The target was the DUF922 domain-containing protein of Aeromonas simiae, possibly a single domain of it: MLPSRRPRMKKTGYWLGAWLLLGALPAQGAMVQSESSVQVNFYPITAATARQWLPALGIRAPLVGDVRVLGKASYRLDWQLDLEPSAQGCRLRQVTTRLKGEVALPRWYELETASAHERRDWYALLGALADYEGAQRRLVQDGAWQIGYAIAALPTAVSCPALQEAAWQQGQQELKRVQKALNVQAEQSGHGRRFGAIWPQ

The starting design was a 74-residue minibinder: MIKVKFIFFIPMFLFVIDDKALKKAIKIIEDSGGDDKAIKKAFKDLLKSRDKADEKLKDAAKVKFEDPEIEEEE

Computed backbone of the complex, before any changes:
Amino acid sequence: MLPSRRPRMKKTGYWLGAWLLLGALPAQGAMVQSESSVQVNFYPITAATARQWLPALGIRAPLVGDVRVLGKASYRLDWQLDLEPSAQGCRLRQVTTRLKGEVALPRWYELETASAHERRDWYALLGALADYEGAQRRLVQDGAWQIGYAIAALPTAVSCPALQEAAWQQGQQELKRVQKALNVQAEQSGHGRRFGAIWPQ
Amino acid sequence: MIKVKFIFFIPMFLFVIDDKALKKAIKIIEDSGGDDKAIKKAFKDLLKSRDKADEKLKDAAKVKFEDPEIEEEE
């Protein structure tokens, strides 16, 4: 028997009806949309026991310059502006932000044959890495929305090139705030160590 | 209708270790035959190197920009 049928959804249908009846005025500012997706890819490590995790990571962990990283994420953020030129200038109709992430995390090949204690320690380490990435991911996702909102609030410009330049400047300003927030969280957490991403002893 | 697209790349690094310090720690563990005391010291030495690893990553962690794309669509 499948669990749950639960419940019943809360009935907020009357909310939807009320919104439709308000007949919203055409928006004076641009519409904002934000889309995101994340792909997690695992890199393998081979270690007969947990004592060998460190040597295995020294071979397999991604290398960035002279630094090994147990996890790596890369986010591509783009924003797309739909502009409408007219005799009076140029205005925004829509701002769409798209976030695409790629995350690399370790996978221990011998996990299925490891002791219960070692499996628990591995899951704790991997979970801490994932939790830290999730905290960073939220900052980027919230930033993507804020970029969209800030650009959508720009007034009609005298020309489309002027509007493009204004949007570029606004987007760069908001992106600096996102980068600062990411840096603060990285420093305060010790790059995930305070989320529990530490070597088991 | 004119569409303009801006693209940025935001790198993130999780749990950073200076590679030279890591190799040194591995050698200490191997030379000891996996002695618990040597393992403990190796981890302690790795922790001392974390500020150096963070500093080395500052440029790699910068947001990267691409030239805008301008498209016309029906």

The binder's long first strand paired backbone to backbone with the target between target Asp66 and Leu83. Its two helices lay against a surface that included target Arg51, Leu54, Val67, Arg193 and Trp199. All structures and outcomes described here were computed, and none was measured in an assay.

## Variant 1: positions 2 and 19

The first swaps were p.Ile2Lys and p.Asp19Glu. Binder Ile2 rested against target Leu83 and Cys160, while binder Asp19 formed a salt bridge with target Arg68. The pair was predicted to be neutral, leaving the start as the incumbent, or best design so far. Lys2 lost the Cys160 contact, but both backbone pairings and the salt bridge survived, which probably explained the tolerance.

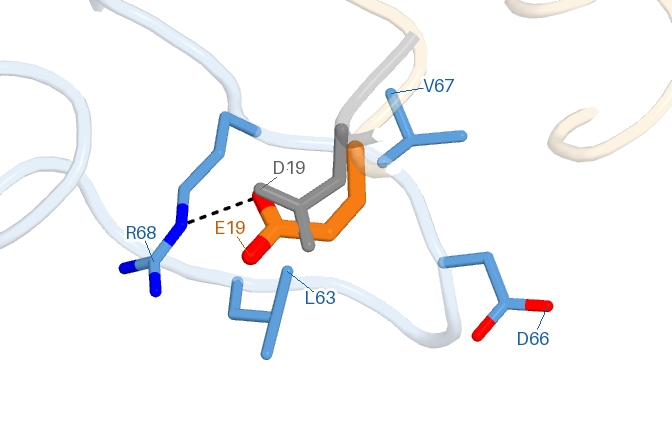
The p.Asp19Glu swap, with the old side chain gray, the new one orange, and target Leu63, Asp66, Val67 and Arg68 blue. In every panel, a dashed line is a polar contact in that particular model; the discussion ignores those that don't recur across predictions.

## Variant 2: position 29

In the first helix, p.Ile29Val shortened a side chain that only grazed target Leu54. The variant ranked level with the incumbent and was set aside. Valine made no consistent target contact, suggesting a peripheral position.

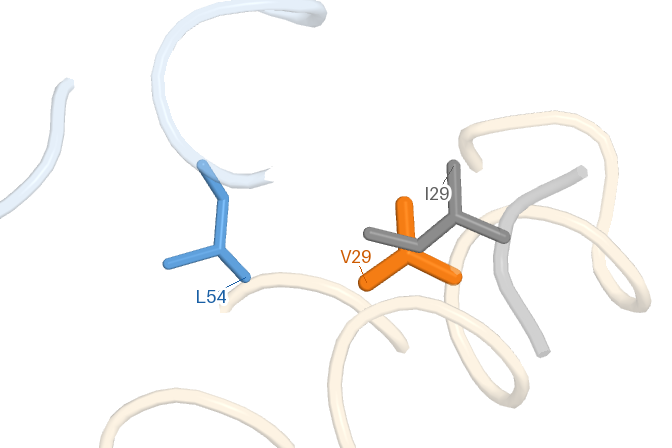
Binder p.Ile29Val beside target Leu54.

## Variant 3: positions 43 and 70

This variant combined p.Phe43Ile and p.Ile70Asn. Binder Phe43, in the second helix, lay against target Leu54 and Trp199; binder Ile70, in the third strand, brushed target Gln164. The pair was predicted to stabilize the complex and was carried forward. Ile43 retained only the Trp199 contact, Asn70 made no lasting contact, and binder Ile10 reached target Val140. A smaller hydrophobic residue may have let the helix settle better, but neither swap was isolated.

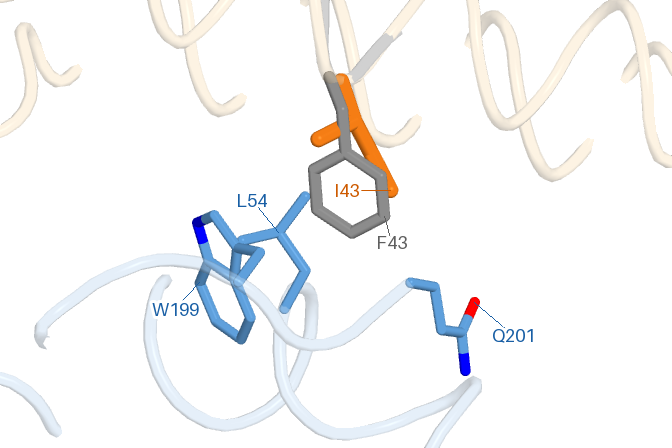
Binder p.Phe43Ile with target Leu54, Trp199 and Gln201.

## Variant 4: positions 8 and 39

Next came p.Phe8Ala and p.Ile39Tyr. In the first strand, Phe8 paired with target Leu77 and set its ring among target Trp79, Trp168, Gln172 and Leu175. Ile39, in the binder's second helix, scarcely reached target Arg51. The variant ranked far higher and became the incumbent.

Ala8 kept only the backbone pairing, while binder Phe6 and Phe65 gained contacts with target Leu81 and Leu175, respectively. Tyr39 leaned on Arg51 and hydrogen-bonded to the backbone of target Pro200. Relief of crowding around the strand, a new helix anchor, or both could have been responsible.

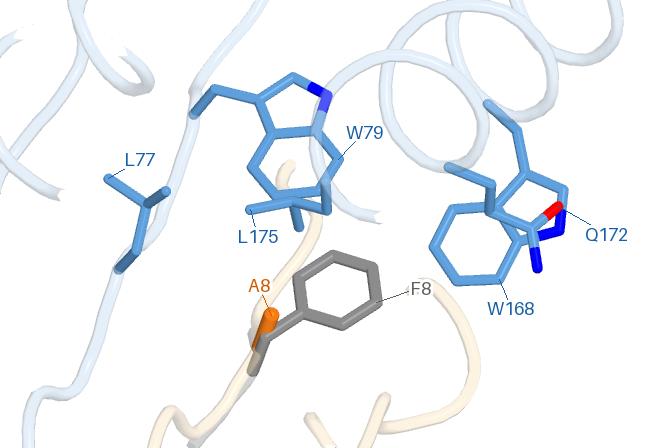
Binder p.Phe8Ala among target Leu77, Trp79, Trp168, Gln172 and Leu175.

## Variant 5: positions 2 and 18

The swaps p.Ile2Val and p.Asp18Asn altered both ends of the first strand. Ile2 touched target Leu83, Pro85 and Cys160, and Asp18 lightly met target Asp66. The variant was predicted to bind more weakly and was dropped. Val2 held only its backbone pairing, and Asn18 remained marginal. Because lysine had also reduced packing at position 2 without penalty, the contacts offered no clear explanation.

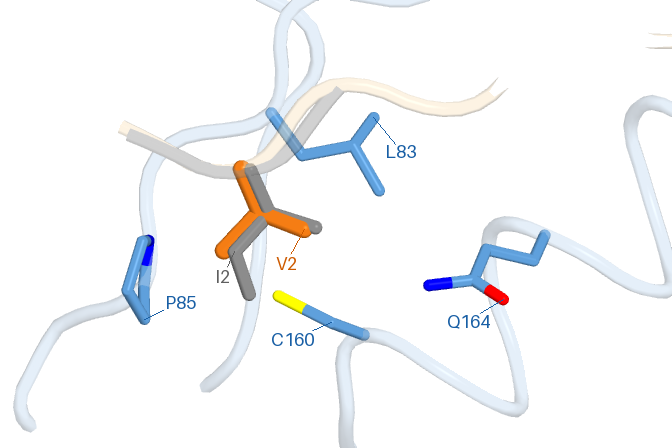
Binder p.Ile2Val near target Leu83, Pro85, Cys160 and Gln164.

## Variant 6: positions 2 and 5

Here p.Ile2Lys, replacing the same packed isoleucine, accompanied p.Lys5Arg. Binder Lys5 lay against target Asp78, near the like charge of target Arg76. The combination was predicted to be neutral and was not kept. Lys2 retained only backbone pairing. Arg5 gained a salt bridge to Asp78 and a hydrogen bond to target Gln80, perhaps offset by repulsion from target Arg76 and Arg98.

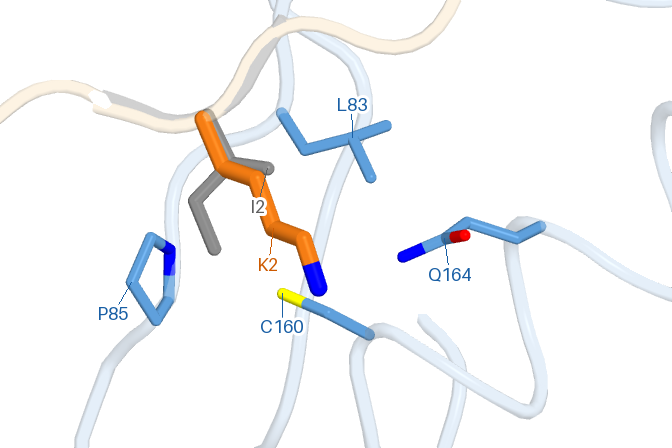
Binder p.Ile2Lys near target Leu83, Pro85, Cys160 and Gln164.

## Variant 7: position 50

In the second helix, p.Arg50Lys replaced an arginine that lay against target Arg193 despite their shared charge. The ranking hardly moved, and the incumbent stayed. Lys50 only skimmed Arg193, so reduced packing and reduced repulsion may have cancelled.

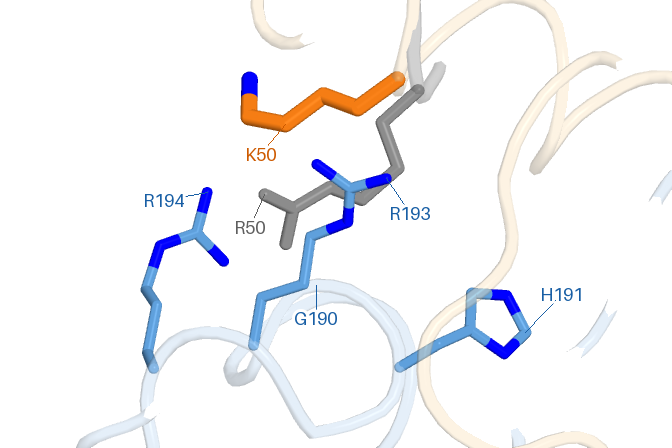
Binder p.Arg50Lys with target Gly190, His191, Arg193 and Arg194.

## Variant 8: position 14

The swap p.Leu14Met changed a strand residue nestled against target Gly71, Tyr132 and Glu133. It was predicted to be neutral, and leucine remained. Methionine additionally reached target Lys72 and Ala73, but ordering its more flexible chain may have cost as much as those contacts returned.

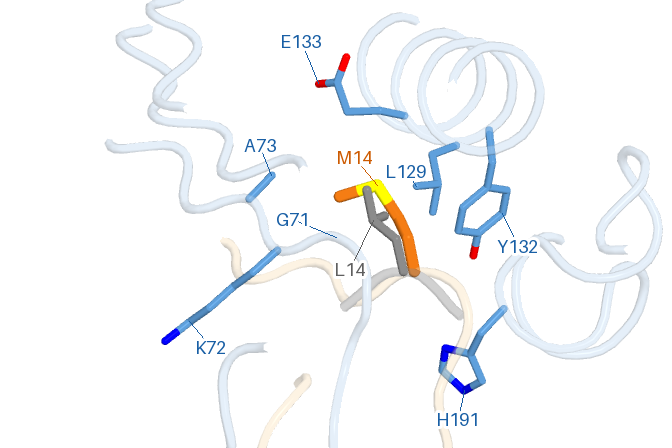
Binder p.Leu14Met among target Gly71, Lys72, Ala73, Tyr132 and Glu133.

## Variant 9: position 19

Tried alone, p.Asp19Glu lengthened the first-helix residue that touched target Leu63 and bridged to target Arg68. Predicted binding was essentially unchanged, so aspartate stayed. Glutamate preserved the bridge and added packing against target Asp66; either acid apparently suited the arginine.

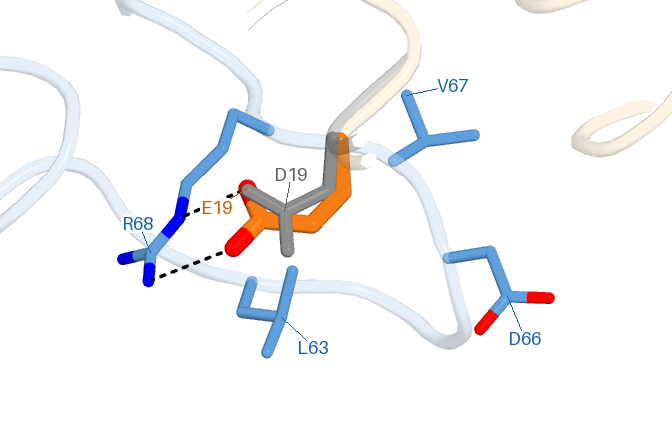
Binder p.Asp19Glu with target Leu63, Asp66, Val67 and Arg68.

## Variant 10: positions 2 and 19

The pair p.Ile2Lys and p.Asp19Glu recurred on the newer incumbent, where Ile2 met target Leu83, Pro85 and Cys160, and Asp19 engaged target Arg68. It ranked about level and was not adopted. Lys2 shed its packing, but the backbone bonds and salt bridge persisted, suggesting that the isoleucine side chain was dispensable.

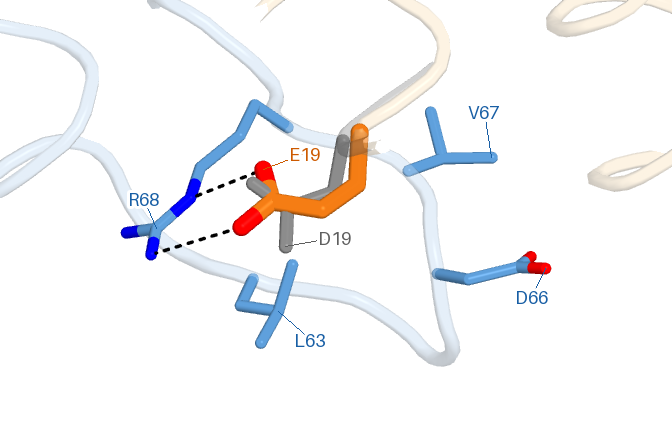
Target Leu63, Asp66, Val67 and Arg68 around binder p.Asp19Glu.

## Variant 11: position 53

With p.Ala53Asn, the second helix changed where alanine sat against target Val67. The swap was predicted to destabilize the complex and was discarded. Asn53 still touched Val67, but binder Val16 lost contact with target Val69. A larger, polar amide probably fitted this hydrophobic spot poorly, and asparagine's lower helix propensity may have contributed.

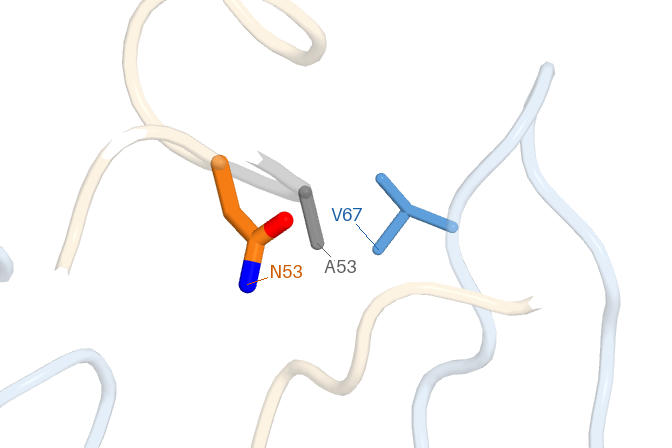
Binder p.Ala53Asn beside target Val67.

## Variant 12: position 70

In the third strand, p.Asn70Thr replaced a residue in glancing contact with target Gln164. It was predicted to be neutral, leaving asparagine in place. Threonine was similarly peripheral, which probably explained the result, although binder Pro68 lost contact with target Trp168.

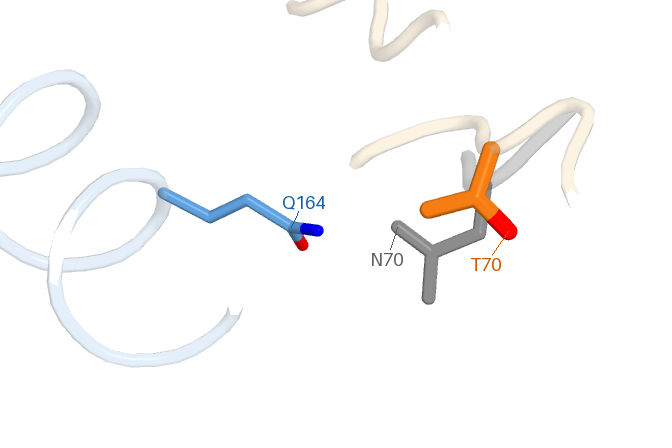
Binder p.Asn70Thr beside target Gln164.

## Variant 13: positions 6 and 10

The first strand received p.Phe6Arg and p.Ile10Leu. Phe6 sat among target Trp79, Leu81, Ala167 and Trp168, while Ile10 touched target Tyr75, Leu77 and Val140. The variant ranked lower, and the incumbent stood.

Arg6 left the hydrophobic pocket, lost its backbone bond to Trp79 and lay by target Arg76 and Asp78. Binder Met1 replaced Ile2 as the partner of target Leu83, suggesting a slipped strand register. Leu10 lost the Leu77 contact. Placing a charge at a hydrophobic anchor seemed the likelier cause, though the swaps were not separated.

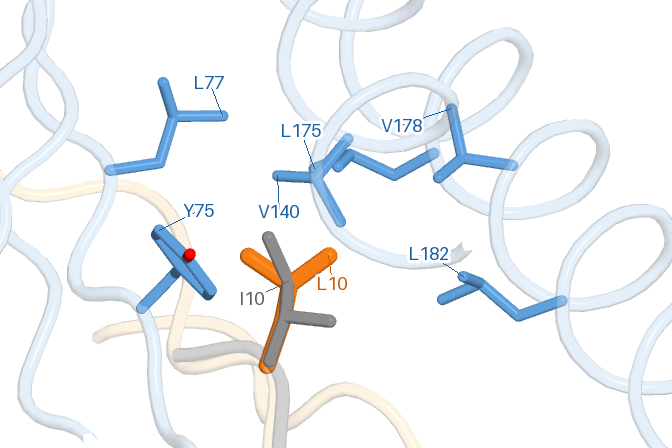
Binder p.Ile10Leu among target Tyr75, Leu77, Val140, Leu175, Val178 and Leu182.

## Variant 14: position 47

The swap p.Leu47Glu changed a second-helix residue that rested on target Trp199. It was predicted to be beneficial and entered the incumbent. Glu47 formed a salt bridge and a hydrogen bond with target Arg193, lay against target Ile198 and Trp199, and hydrogen-bonded to the latter's backbone. Glutamate probably suited this site because its methylenes preserved packing while its carboxylate met polar partners. Strand contacts also shifted: binder Phe15 gained Ile198 and Trp199, while binder Leu14 lost its backbone bond to target Leu70.

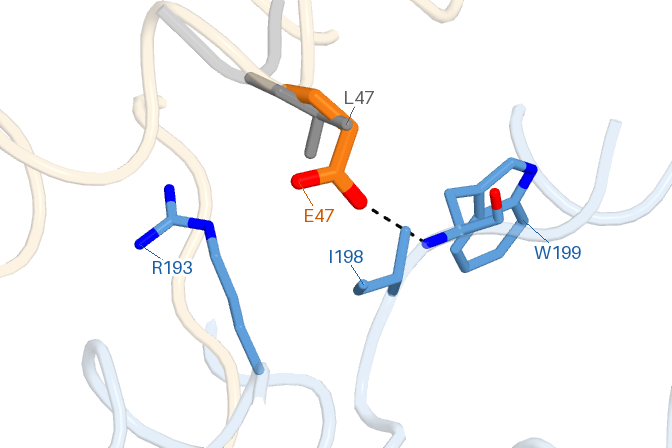
Binder p.Leu47Glu with target Arg193, Ile198 and Trp199.

## Variant 15: position 9

In the first strand, p.Phe9Tyr added a hydroxyl to a ring lying against target Arg76. The variant ranked alongside the incumbent and was not retained. Tyrosine made the same contact, and its hydroxyl apparently found no partner.

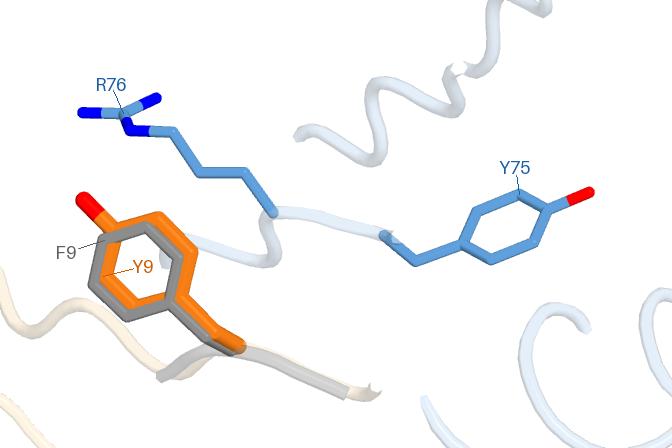
Binder p.Phe9Tyr beside target Tyr75 and Arg76.

## Variant 16: positions 39 and 50

This variant joined p.Tyr39Ile with p.Arg50Ala. Tyr39 touched target Arg51, and Arg50, still against target Arg193, now hydrogen-bonded to the backbones of target His191 and Ala197. The pair was predicted to be deleterious and was dropped. Ile39 still met Arg51, but Ala50 lost both hydrogen bonds and scarcely reached Arg193. Either swap could have mattered; the neutral lysine swap at position 50 had predated those bonds.

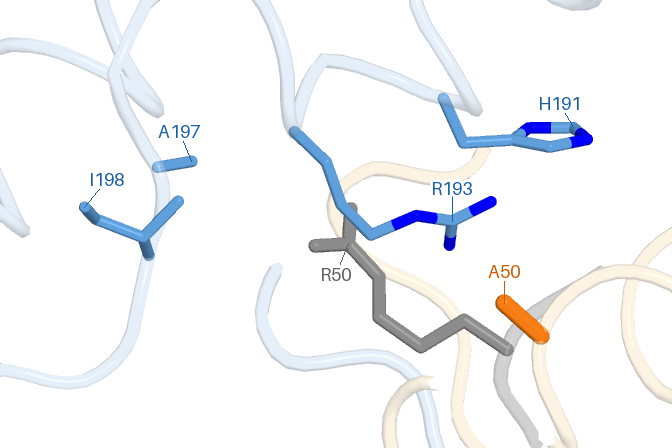
Binder p.Arg50Ala with target His191, Arg193, Ala197 and Ile198.

## Variant 17: position 46

In the second helix, p.Leu46Phe enlarged a residue touching target Leu54. Predicted binding stayed about the same, and leucine was kept. The ring also reached target Trp199, but binder Phe15 lost target Ala197 and Ile198, suggesting an even trade within a shared space.

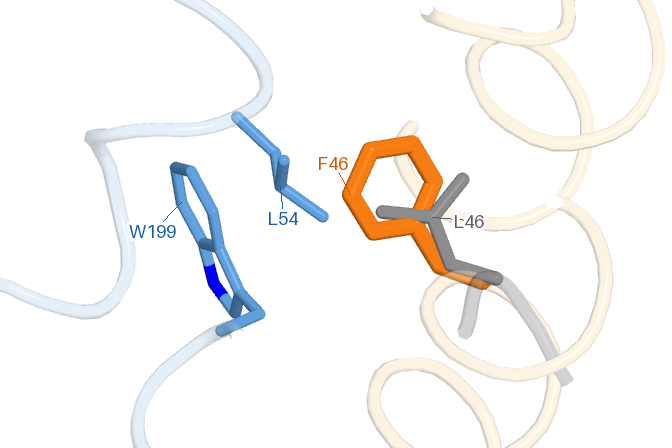
Binder p.Leu46Phe with target Leu54 and Trp199.

## Variant 18: positions 9 and 18

The swaps p.Phe9Met and p.Asp18Arg replaced the ring against target Arg76 and the acid near target Asp66. The variant ranked lower and was set aside. Met9 still touched Arg76, and Arg18 only brushed target Asp66 and Val67, forming no salt bridge. Binder Phe6 lost target Ala167, and binder Glu47 lost its packing against target Trp199. Those indirect losses may have mattered, but the cause remained unclear.

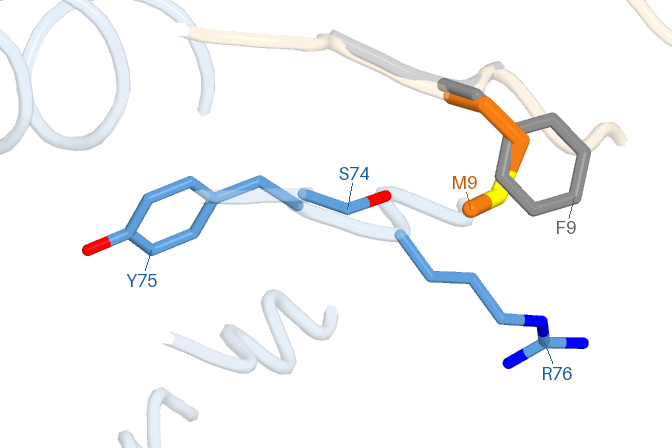
Binder p.Phe9Met beside target Ser74, Tyr75 and Arg76.

## What the predictions favored

The best design was variant 14, which carried p.Phe8Ala, p.Ile39Tyr, p.Phe43Ile, p.Leu47Glu and p.Ile70Asn. It ranked far higher than the start, with a confidently predicted interface.

Its sequence was: MIKVKFIAFIPMFLFVIDDKALKKAIKIIEDSGGDDKAYKKAIKDLEKSRDKADEKLKDAAKVKFEDPENEEEE

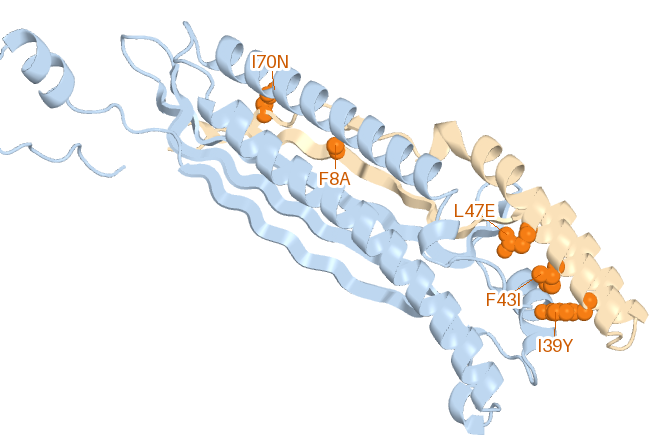
The final complex, with the target pale blue, the binder pale orange and side chains differing from the start as orange spheres.

The predictions favored a long binder strand held in register by backbone bonds, with hydrophobic Phe6, Ile10, Met12, Leu14 and Phe15 set into the target. Alanine at position 8 with tyrosine at 39 gave the largest predicted gain, though only the pair could be credited. In the second helix, the clearest preference was glutamate at 47, facing target Arg193. It was accompanied by hydrophobic residues at 43 and 46, a long basic residue at 50 and a small nonpolar one at 53.

Binder position 19 accepted either acid opposite target Arg68, position 9 phenylalanine or tyrosine, and position 2 isoleucine or lysine. The predictions argued against asparagine at 53 and, less certainly because the swaps were paired, against arginine at 6 or giving up Tyr39 and Arg50 together. Both variants that replaced binder Asp18 also ranked lower, so keeping that acid appeared the safer choice despite its like-charged neighbor on the target.